# Side-chain changes in a minibinder against a cysteine-rich domain-containing protein

The binder covered two neighboring surfaces of its target, a cysteine-rich domain-containing protein from a Deltaproteobacteria bacterium. One was an exposed strand edge, which paired with the first strand of the 64-residue binder. The other was a largely nonpolar stretch of helices, along which the binder's second helix lay.

Target sequence: MFKEAGVSHIVTSDPHSFYSFTHEYPEWGNRVRVQHYAQFINDLIRDGKLTLRSEMKKRVTYHDPCYLGRHSGVFEEPRELIGQIPGVDLVEMENAKEDSNCCGMGGGRMWMEPPKGLLSSQVIAEKRVEQALDTKAEVLLTACPFCNITLSDAIKSMEKEGSIKVMDITELICSSLQ

Starting binder sequence: GPPRLEVIFVSGGLMVRITDEDAEVEPEPLSEFEEIARRSSRLARILLEITEQMLRILRAVLSQ

Predicted starting complex, target first:
């Protein structure tokens, strides 16, 4: 419980932690503002506290991490943030936002054999990479370290490393700071 | 009085307390994902890279 007078704001880079904090804090009787970094950075830019200066002429697409998107309802803030990067052209995949499939990694699936009748995390991730390739994007953005690993591995297994690269949104933001 | 800015950044078993003056890294004592991070050096590396990117962003904010 964050009951000391100085703590009212938590920022996370991990959609699983974001989901856990947003569902657990009402039980502790203390309300702490919880944001994923995409929401936080967007606020900084909107408030004039951060300026992105360098133009990033890149065609990008975005994968909604399931614990940020489907489970937590956060779809627009990551897209708004991407849109603040000068020169970036965001093209949506066929199954975006509420229709987005998970990257196949939820709940530690990347280390497990799939239950009978369900696709492996690798197969699920490869289908997502196919959708990203269809956009002709050169960068597949996500906001989740688990999605980063899983989608990157899928790109490698499909031998598409020369066609598309996975990046966390923060990587692109840092490239545009100067 | 309260700090001008205090943000706790949570990344895969690490908590980063960020203020106007500094950033401190400490283990996240209640993260259910700490076990997952410890089992994968690749995940730990990506989490640290994202944390480093966030620190660079906040440093840019402080420098205006």
């Amino acid at each position: 419980m964050f009951k000391e007078a100085g703590v009212s704001h938590i920022v996370t880079s991990d959609p699983h932690s974001f989901y856990s904090f947003t569902h657990e804090y009402p039980e502790w009787g203390n309300r702490v503002r919880v944001q994923h970094y995409a929401q936080f950075i967007n606020d900084l830019i909107r408030d004039g506290k951060l300026t992105l200066r360098s133009e990033m002429k890149k065609r990008v697409t975005y994968h909604d991490p399931c614990y940020l998107g489907r489970h937590s309802g956060v779809f627009e803030e990551p897209r708004e943030l991407i849109g603040q990067i000068p020169g970036v052209d965001l093209v949506e995949m066929e199954n975006a936002k509420e229709d987005s499939n998970c990257c196949g990694m939820g709940g530690g699936r990347m280390w497990m054999e799939p239950p009978k009748g369900l696709l492996s995390s690798q197969v699920i991730a490869e289908k997502r990479v196919e959708q990203a390739l269809d956009t002709k994007a050169e960068v597949l953005l996500t906001a989740c370290p688990f999605c980063n690993i899983t989608l990157s591995d899928a790109i490698k297994s499909m031998e598409k490393e020369g066609s598309i690269k996975v990046m966390d949104i923060t990587e692109l933001i840092c490239s545009s700071l100067q | 009085g309260p700090p001008r800015l205090e943000v706790i950044f949570v990344s895969g078993g690490l908590m980063v307390r960020i203020t106007d003056e500094d950033a401190e890294v400490e283990p996240e004592p209640l993260s259910e994902f700490e076990e997952i991070a410890r089992r994968s050096s690749r995940l730990a590396r990506i989490l640290l890279e994202i944390t480093e990117q966030m620190l660079r962003i906040l440093r840019a904010v402080l420098s205006q």

All structures and outcomes described here were computed, and remain predictions untested by experiment. Each variant was built from the best design so far, and every change was in the binder.

## F9L, V10S, F33L and I46L

Binder Phe9 lay against target Val11, Thr12 and Ser13, to which binder Val10 made backbone hydrogen bonds. Binder Phe33 grazed target Asp14 and Ser17, while binder Ile46 met target Pro145, Asn148 and Ile149.

Taken together, the four changes appeared to disfavor predicted binding, and the starting design was kept. The variant could not be placed reliably on the target, so no contacts were available to explain the loss.

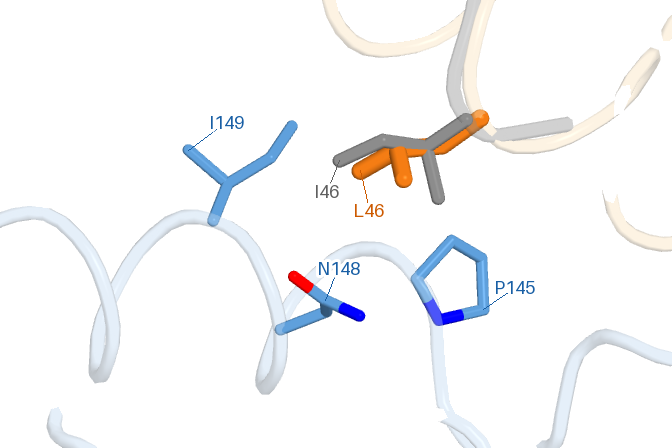
I46L, with the old side chain in gray, the new one in orange, and target Pro145, Asn148 and Ile149 in blue. Throughout, dashed lines are the polar contacts of just the one model drawn; the text counts only contacts that most of the models share.

## I46L and Q53R

I46L was next paired with a change at binder Gln53, which rested on target Thr170, Glu171 and Cys174. With both changes, the binder was predicted to bind more avidly, and both were carried forward.

Leu46 kept the partners of isoleucine. Arg53 added a hydrogen bond to target Thr170, and its positive charge may have suited the nearby Glu171. Binder Ile50 also reached target Ser13 and Tyr37. Neither change could be credited alone.

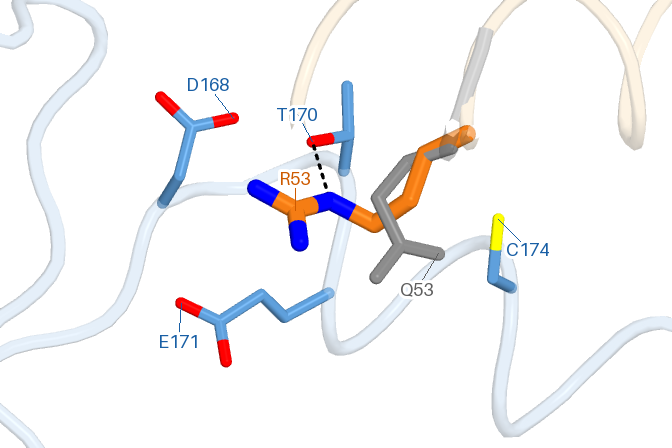
Q53R beside target Asp168, Thr170, Glu171 and Cys174.

## V10I

Binder Val10 held target Val11 and Ser13 through its backbone. Per the model, V10I probably left recognition of the target intact, and it was not adopted. The longer side chain reached target Ile10 and Phe21 with the pairing preserved, but this added packing brought no evident advantage.

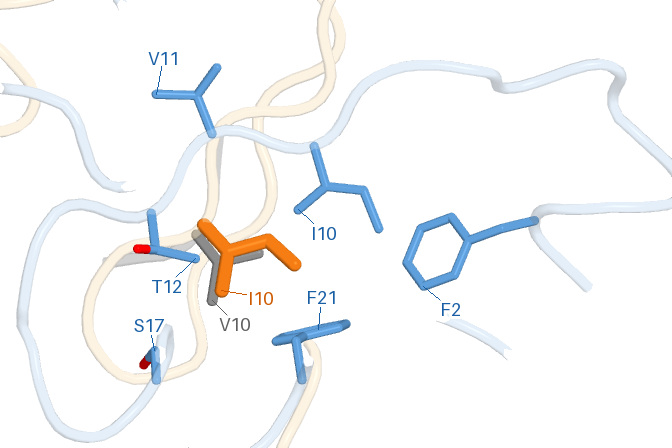
V10I among target Phe2, Ile10, Val11 and Phe21.

## M54Q

Binder Met54, in the second helix, nestled against target Tyr37, Phe40 and Ile41. The M54Q variant was predicted to be the weaker binder by far, and methionine stayed. No dependable bound arrangement emerged. Glutamine is close to methionine in size, so the likely fault was a polar amide facing a hydrophobic patch.

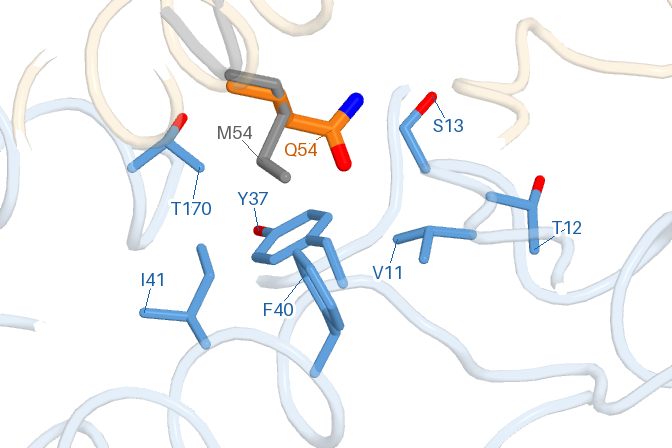
M54Q with target Tyr37, Phe40, Ile41 and Thr170.

## L5Y, I8K, M54D and I57F

Binder Leu5 brushed target His9, and binder Ile8 paired with target His9 and Val11. In the binder's helix, Met54 occupied its hydrophobic patch and Ile57 touched target Ile173 and Cys174.

As a group, the changes appeared to disfavor modelled binding strongly and were discarded. The binder's position became uncertain. A charge at position 54 was a plausible cause, given the glutamine result, although the other changes may have contributed.

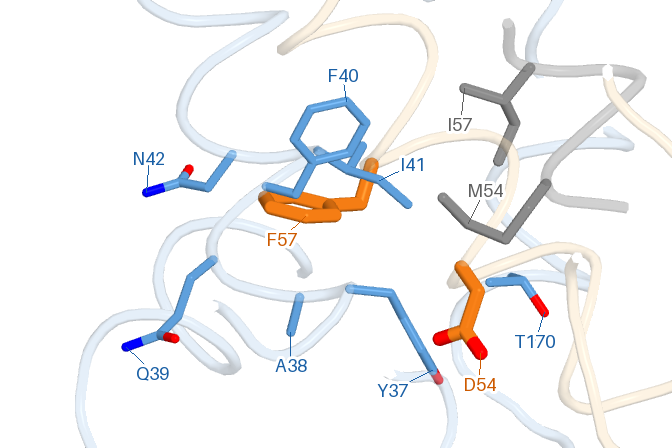
I57F and M54D, laid onto the earlier design's pose, near target Tyr37, Phe40, Ile41 and Thr170.

## R4K, F9H, S11P and R53Q

Binder Arg4 had no lasting partner, Phe9 lay on target Val11 and Ser13, and binder Ser11 and Arg53 hydrogen-bonded to target Ser13 and Thr170, respectively. With these changes, the binder was expected to bind far less avidly, and none was kept.

The binder shifted. Its His9 made no steady contact, Gln53 lacked arginine's hydrogen bond, and Ile8 and Val10 lost backbone bonds to the target strand. Proline, which lacks an amide hydrogen and fits strands poorly, may have helped undo the pairing.

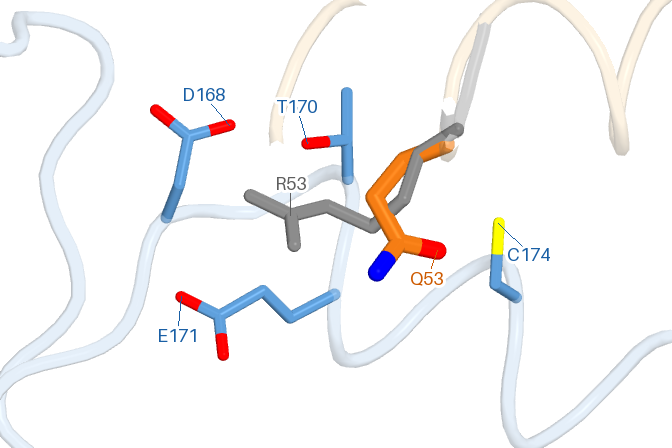
R53Q beside target Asp168, Thr170, Glu171 and Cys174.

## V10Q

Glutamine replaced binder Val10, the backbone partner of target Val11 and Ser13. In the model, recognition of the target probably remained about the same, so valine stayed. The binder moved, and Gln10 gave up those backbone bonds while settling against target Phe21. The new packing may have offset the lost pairing.

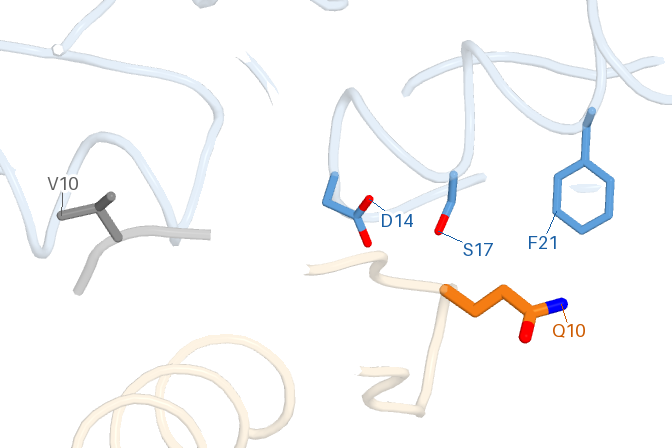
V10Q, with the old binder laid onto the new pose, near target Asp14, Ser17 and Phe21.

## I8V

Binder Ile8 was joined by backbone hydrogen bonds to target His9 and Val11. The I8V variant was computed to be neither stronger nor weaker as a binder and was set aside. Val8 kept the bonds and touched target Phe2 and Val7. Both side chains are β-branched and suit strands, which probably explained the tolerance.

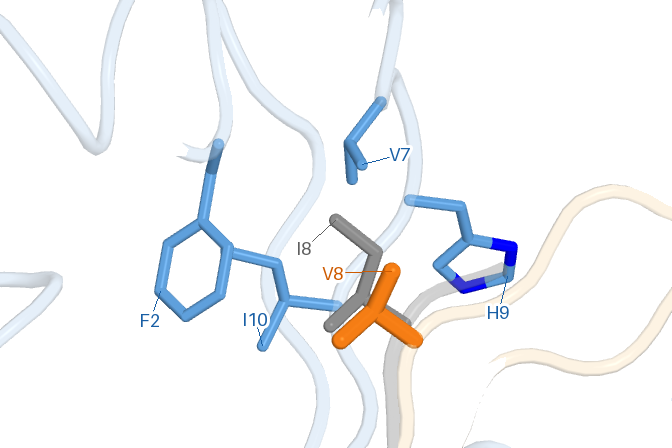
I8V with target Phe2, Val7, His9 and Ile10.

## E6D, V10I, G12A and I18V

Binder Glu6 paired with the backbone of target His9, as binder Val10 did with target Val11 and Ser13. Binder Gly12 skimmed target Ser13 and Asp14, while binder Ile18 had no steady contact. Together, the changes appeared to favor predicted binding, and all four were carried forward.

Binder Ile10 lay against target Phe2, Ile10 and Phe21, and binder Ala12 made a backbone hydrogen bond to target Asp14, although binder Asp6 lost its pairing. Since V10I alone had been neutral, the gain probably required at least one companion change.

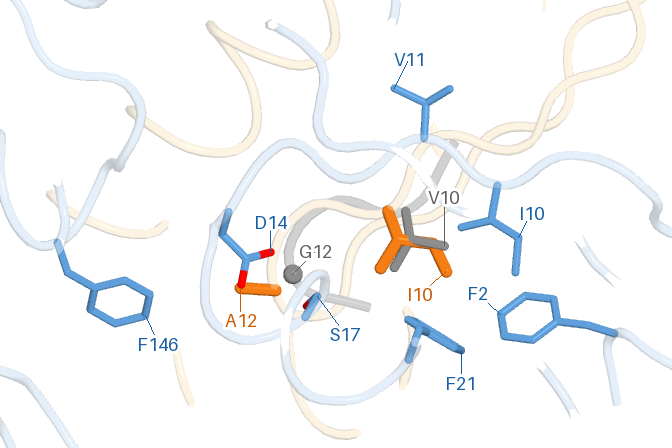
V10I and G12A among target Phe2, Ile10, Asp14, Phe21 and Phe146.

## V7A, I8M, F9Y and Q64L

Binder Val7 and Phe9 both touched target Val11 and Phe40, while binder Ile8 met target Phe2 and Val7. The binder's terminal Gln64 grazed target Lys49 and Leu50. With these changes, the modelled binder bound less avidly and was dropped.

Its Ala7 and Tyr9 both lost target Val11 and Phe40, and its Met8 lost target Phe2. Pairing at position 8 survived, suggesting that thinner nonpolar packing contributed to the decline.

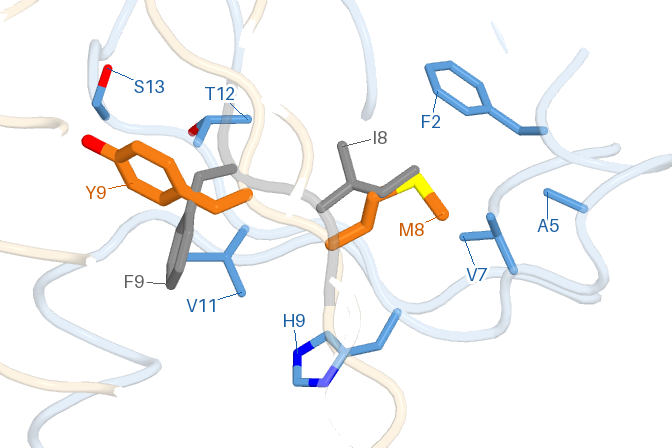
I8M and F9Y near target Phe2, Val7, Val11 and Ser13.

## S31A

Binder Ser31 sat in the first helix without a lasting target contact. Per the model, S31A probably enhanced recognition of the target, and it was retained.

Ala31 was no more engaged, but binder Ser11 gained hydrogen bonds to the backbone of target Ser13 and Asp14, while binder Ile10 lost some contacts. Alanine favors helices more than serine does, so the benefit may have come through the binder's own fold.

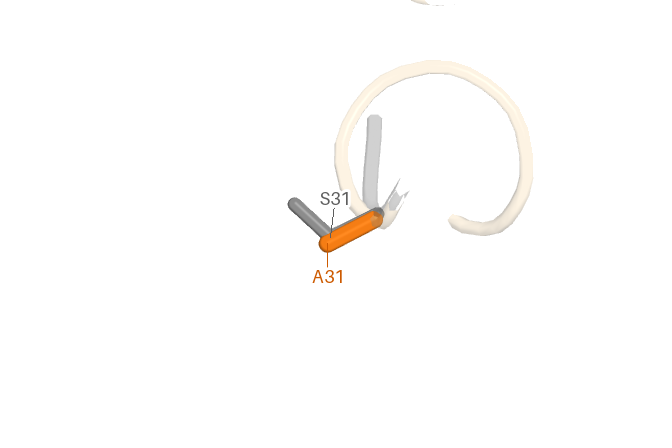
S31A, with no target residue close enough to be drawn.

## S11N

Binder Ser11 now hydrogen-bonded to target Ser13 and Asp14. Toward the target, the S11N variant was predicted to be neither stronger nor weaker, and serine stayed. Asn11 held target Ser13 but not Asp14, while binder Ile10 regained packing against target Phe2 and Ile10, perhaps an even trade.

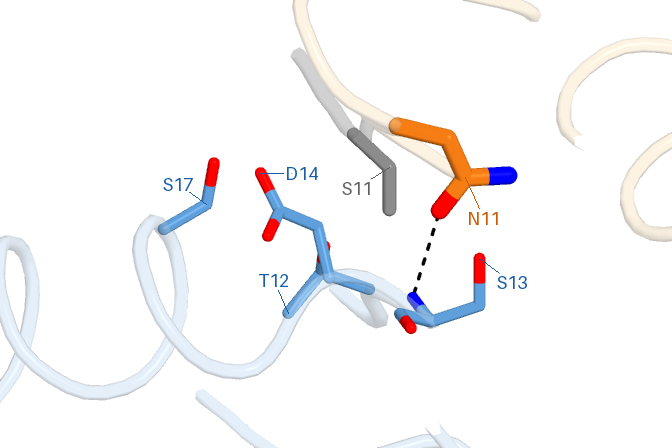
S11N beside target Thr12, Ser13, Asp14 and Ser17.

## D6A

Binder Asp6 made only glancing contact with target His9. Taken on its own, D6A appeared to disfavor predicted binding severely, and it was rejected.

Ala6 likewise only brushed the target, at Ser8 and His9, so local contacts did not explain the large loss. Farther along, binder Ile8 lost target Phe2, and binder Ser11 loosened from target Ser13. The acidic side chain may have supported the strand indirectly.

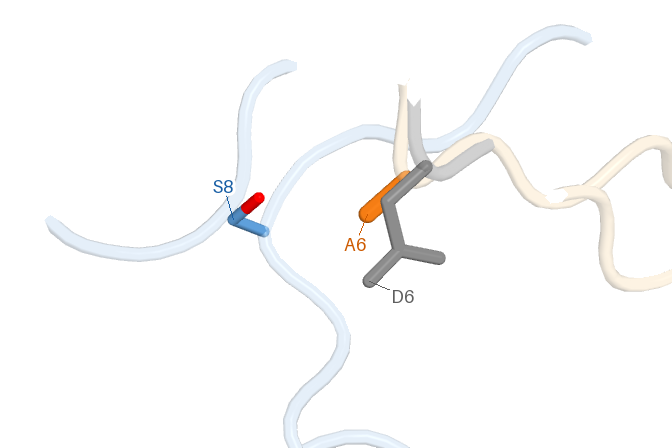
D6A near target Ser8.

## L47I

Binder Leu47, in the second helix, rested on target Pro145. With L47I, the binder was predicted to bind more avidly, and the change was carried forward.

Ile47 touched the same proline. Elsewhere, binder Ile10 regained target Ile10 and its backbone bond to target Ser13, binder Ala12 reached target Phe146, and binder Ser11 lost hydrogen bonds. The altered branching may have adjusted how helix and strand sat together on the target.

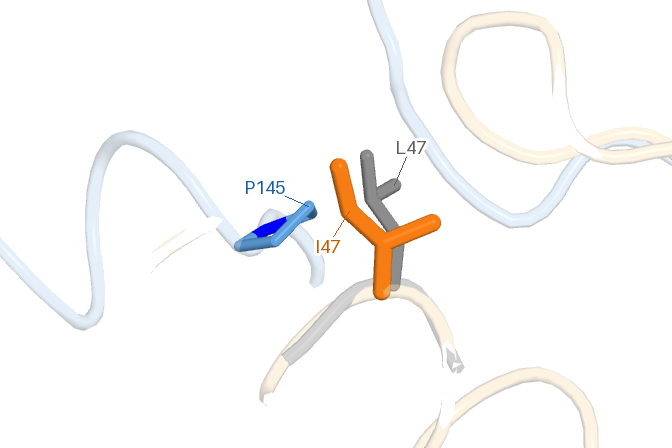
L47I against target Pro145.

## S11N and E34R

Binder Ser11 by now only grazed target Ser13 and Asp14, and binder Glu34, in the first helix, had no steady partner. Per the model, the pair of changes probably impaired recognition greatly, and neither was kept.

Asn11 touched target Ser13, Arg34 remained unengaged, and binder Arg42 lost target Ile149. These small differences hardly explained the outcome. The earlier neutrality of S11N cast suspicion on the charge reversal, although that comparison preceded L47I.

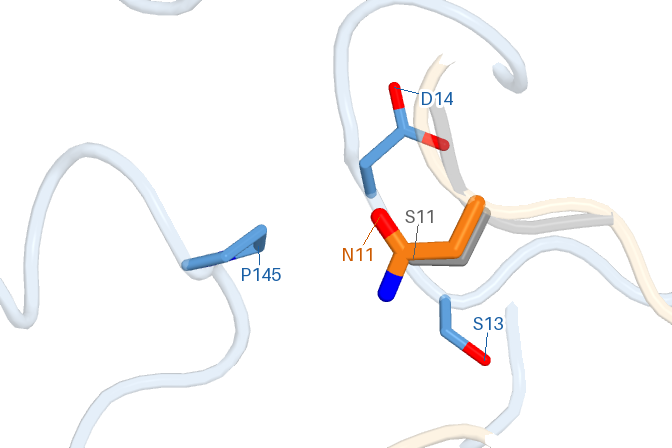
S11N with target Ser13, Asp14 and Pro145.

## V7L, F9M, S11A and R17L

Binder Val7 lay on target His9 and Val11, and binder Phe9 on target Val11 and Phe40. The binder's Ser11 made slight contact, and its Arg17 none that lasted. This variant was predicted to be much the weaker binder and was discarded.

The binder shifted, with Leu7 turning to target Phe40 and Met9 retaining only target Val11. Binder Ile8 and Ile10 lost backbone bonds to target Val11 and Ser13. The reshaped side chains may have pushed the strands out of alignment.

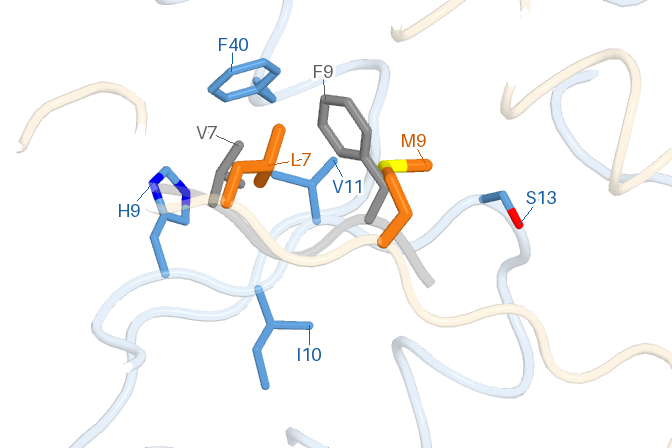
V7L and F9M near target His9, Val11, Ser13 and Phe40.

## The design with E6D, V10I, G12A, I18V, S31A, I46L, L47I and Q53R

The best design overall was the one completed by L47I. It was predicted to bind far better than the starting design, and its interface was modelled with confidence.

Final binder sequence: GPPRLDVIFISAGLMVRVTDEDAEVEPEPLAEFEEIARRSSRLARLILEITERMLRILRAVLSQ

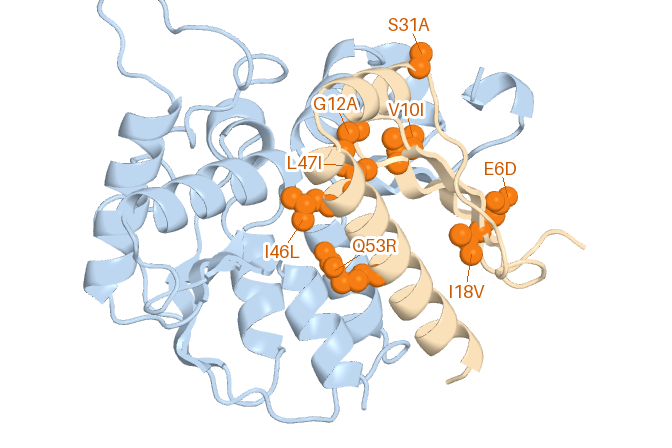
The whole final complex, with the target in pale blue, the binder in pale orange and the changed side chains as orange spheres.

## What this target wants from a binder

The predictions favored a binder strand paired with target His9, Val11 and Ser13 through binder positions 8 and 10. Position 8 accepted isoleucine or valine, and position 10 tolerated even glutamine. Binder Val7 and Phe9 covered target Val11 and Phe40; every variant replacing Phe9 fared worse, though always alongside other changes.

Along the second helix, the favored design placed aliphatic residues at 43, 46, 47 and 50 around target Pro145 and Ile149, methionine at 54 against target Tyr37, Phe40 and Ile41, and further nonpolar residues at 57, 58 and 61. Binder Arg42 and Arg53 supplied polar links to target Asp153 and Thr170. Despite little or no contact, aspartate was preferred over alanine at 6, and alanine over serine at 31.

The predictions argued most directly against a polar residue at binder position 54 and alanine at 6. Less certainly, because they came with other changes, proline at 11 and arginine at 34 were also worth avoiding.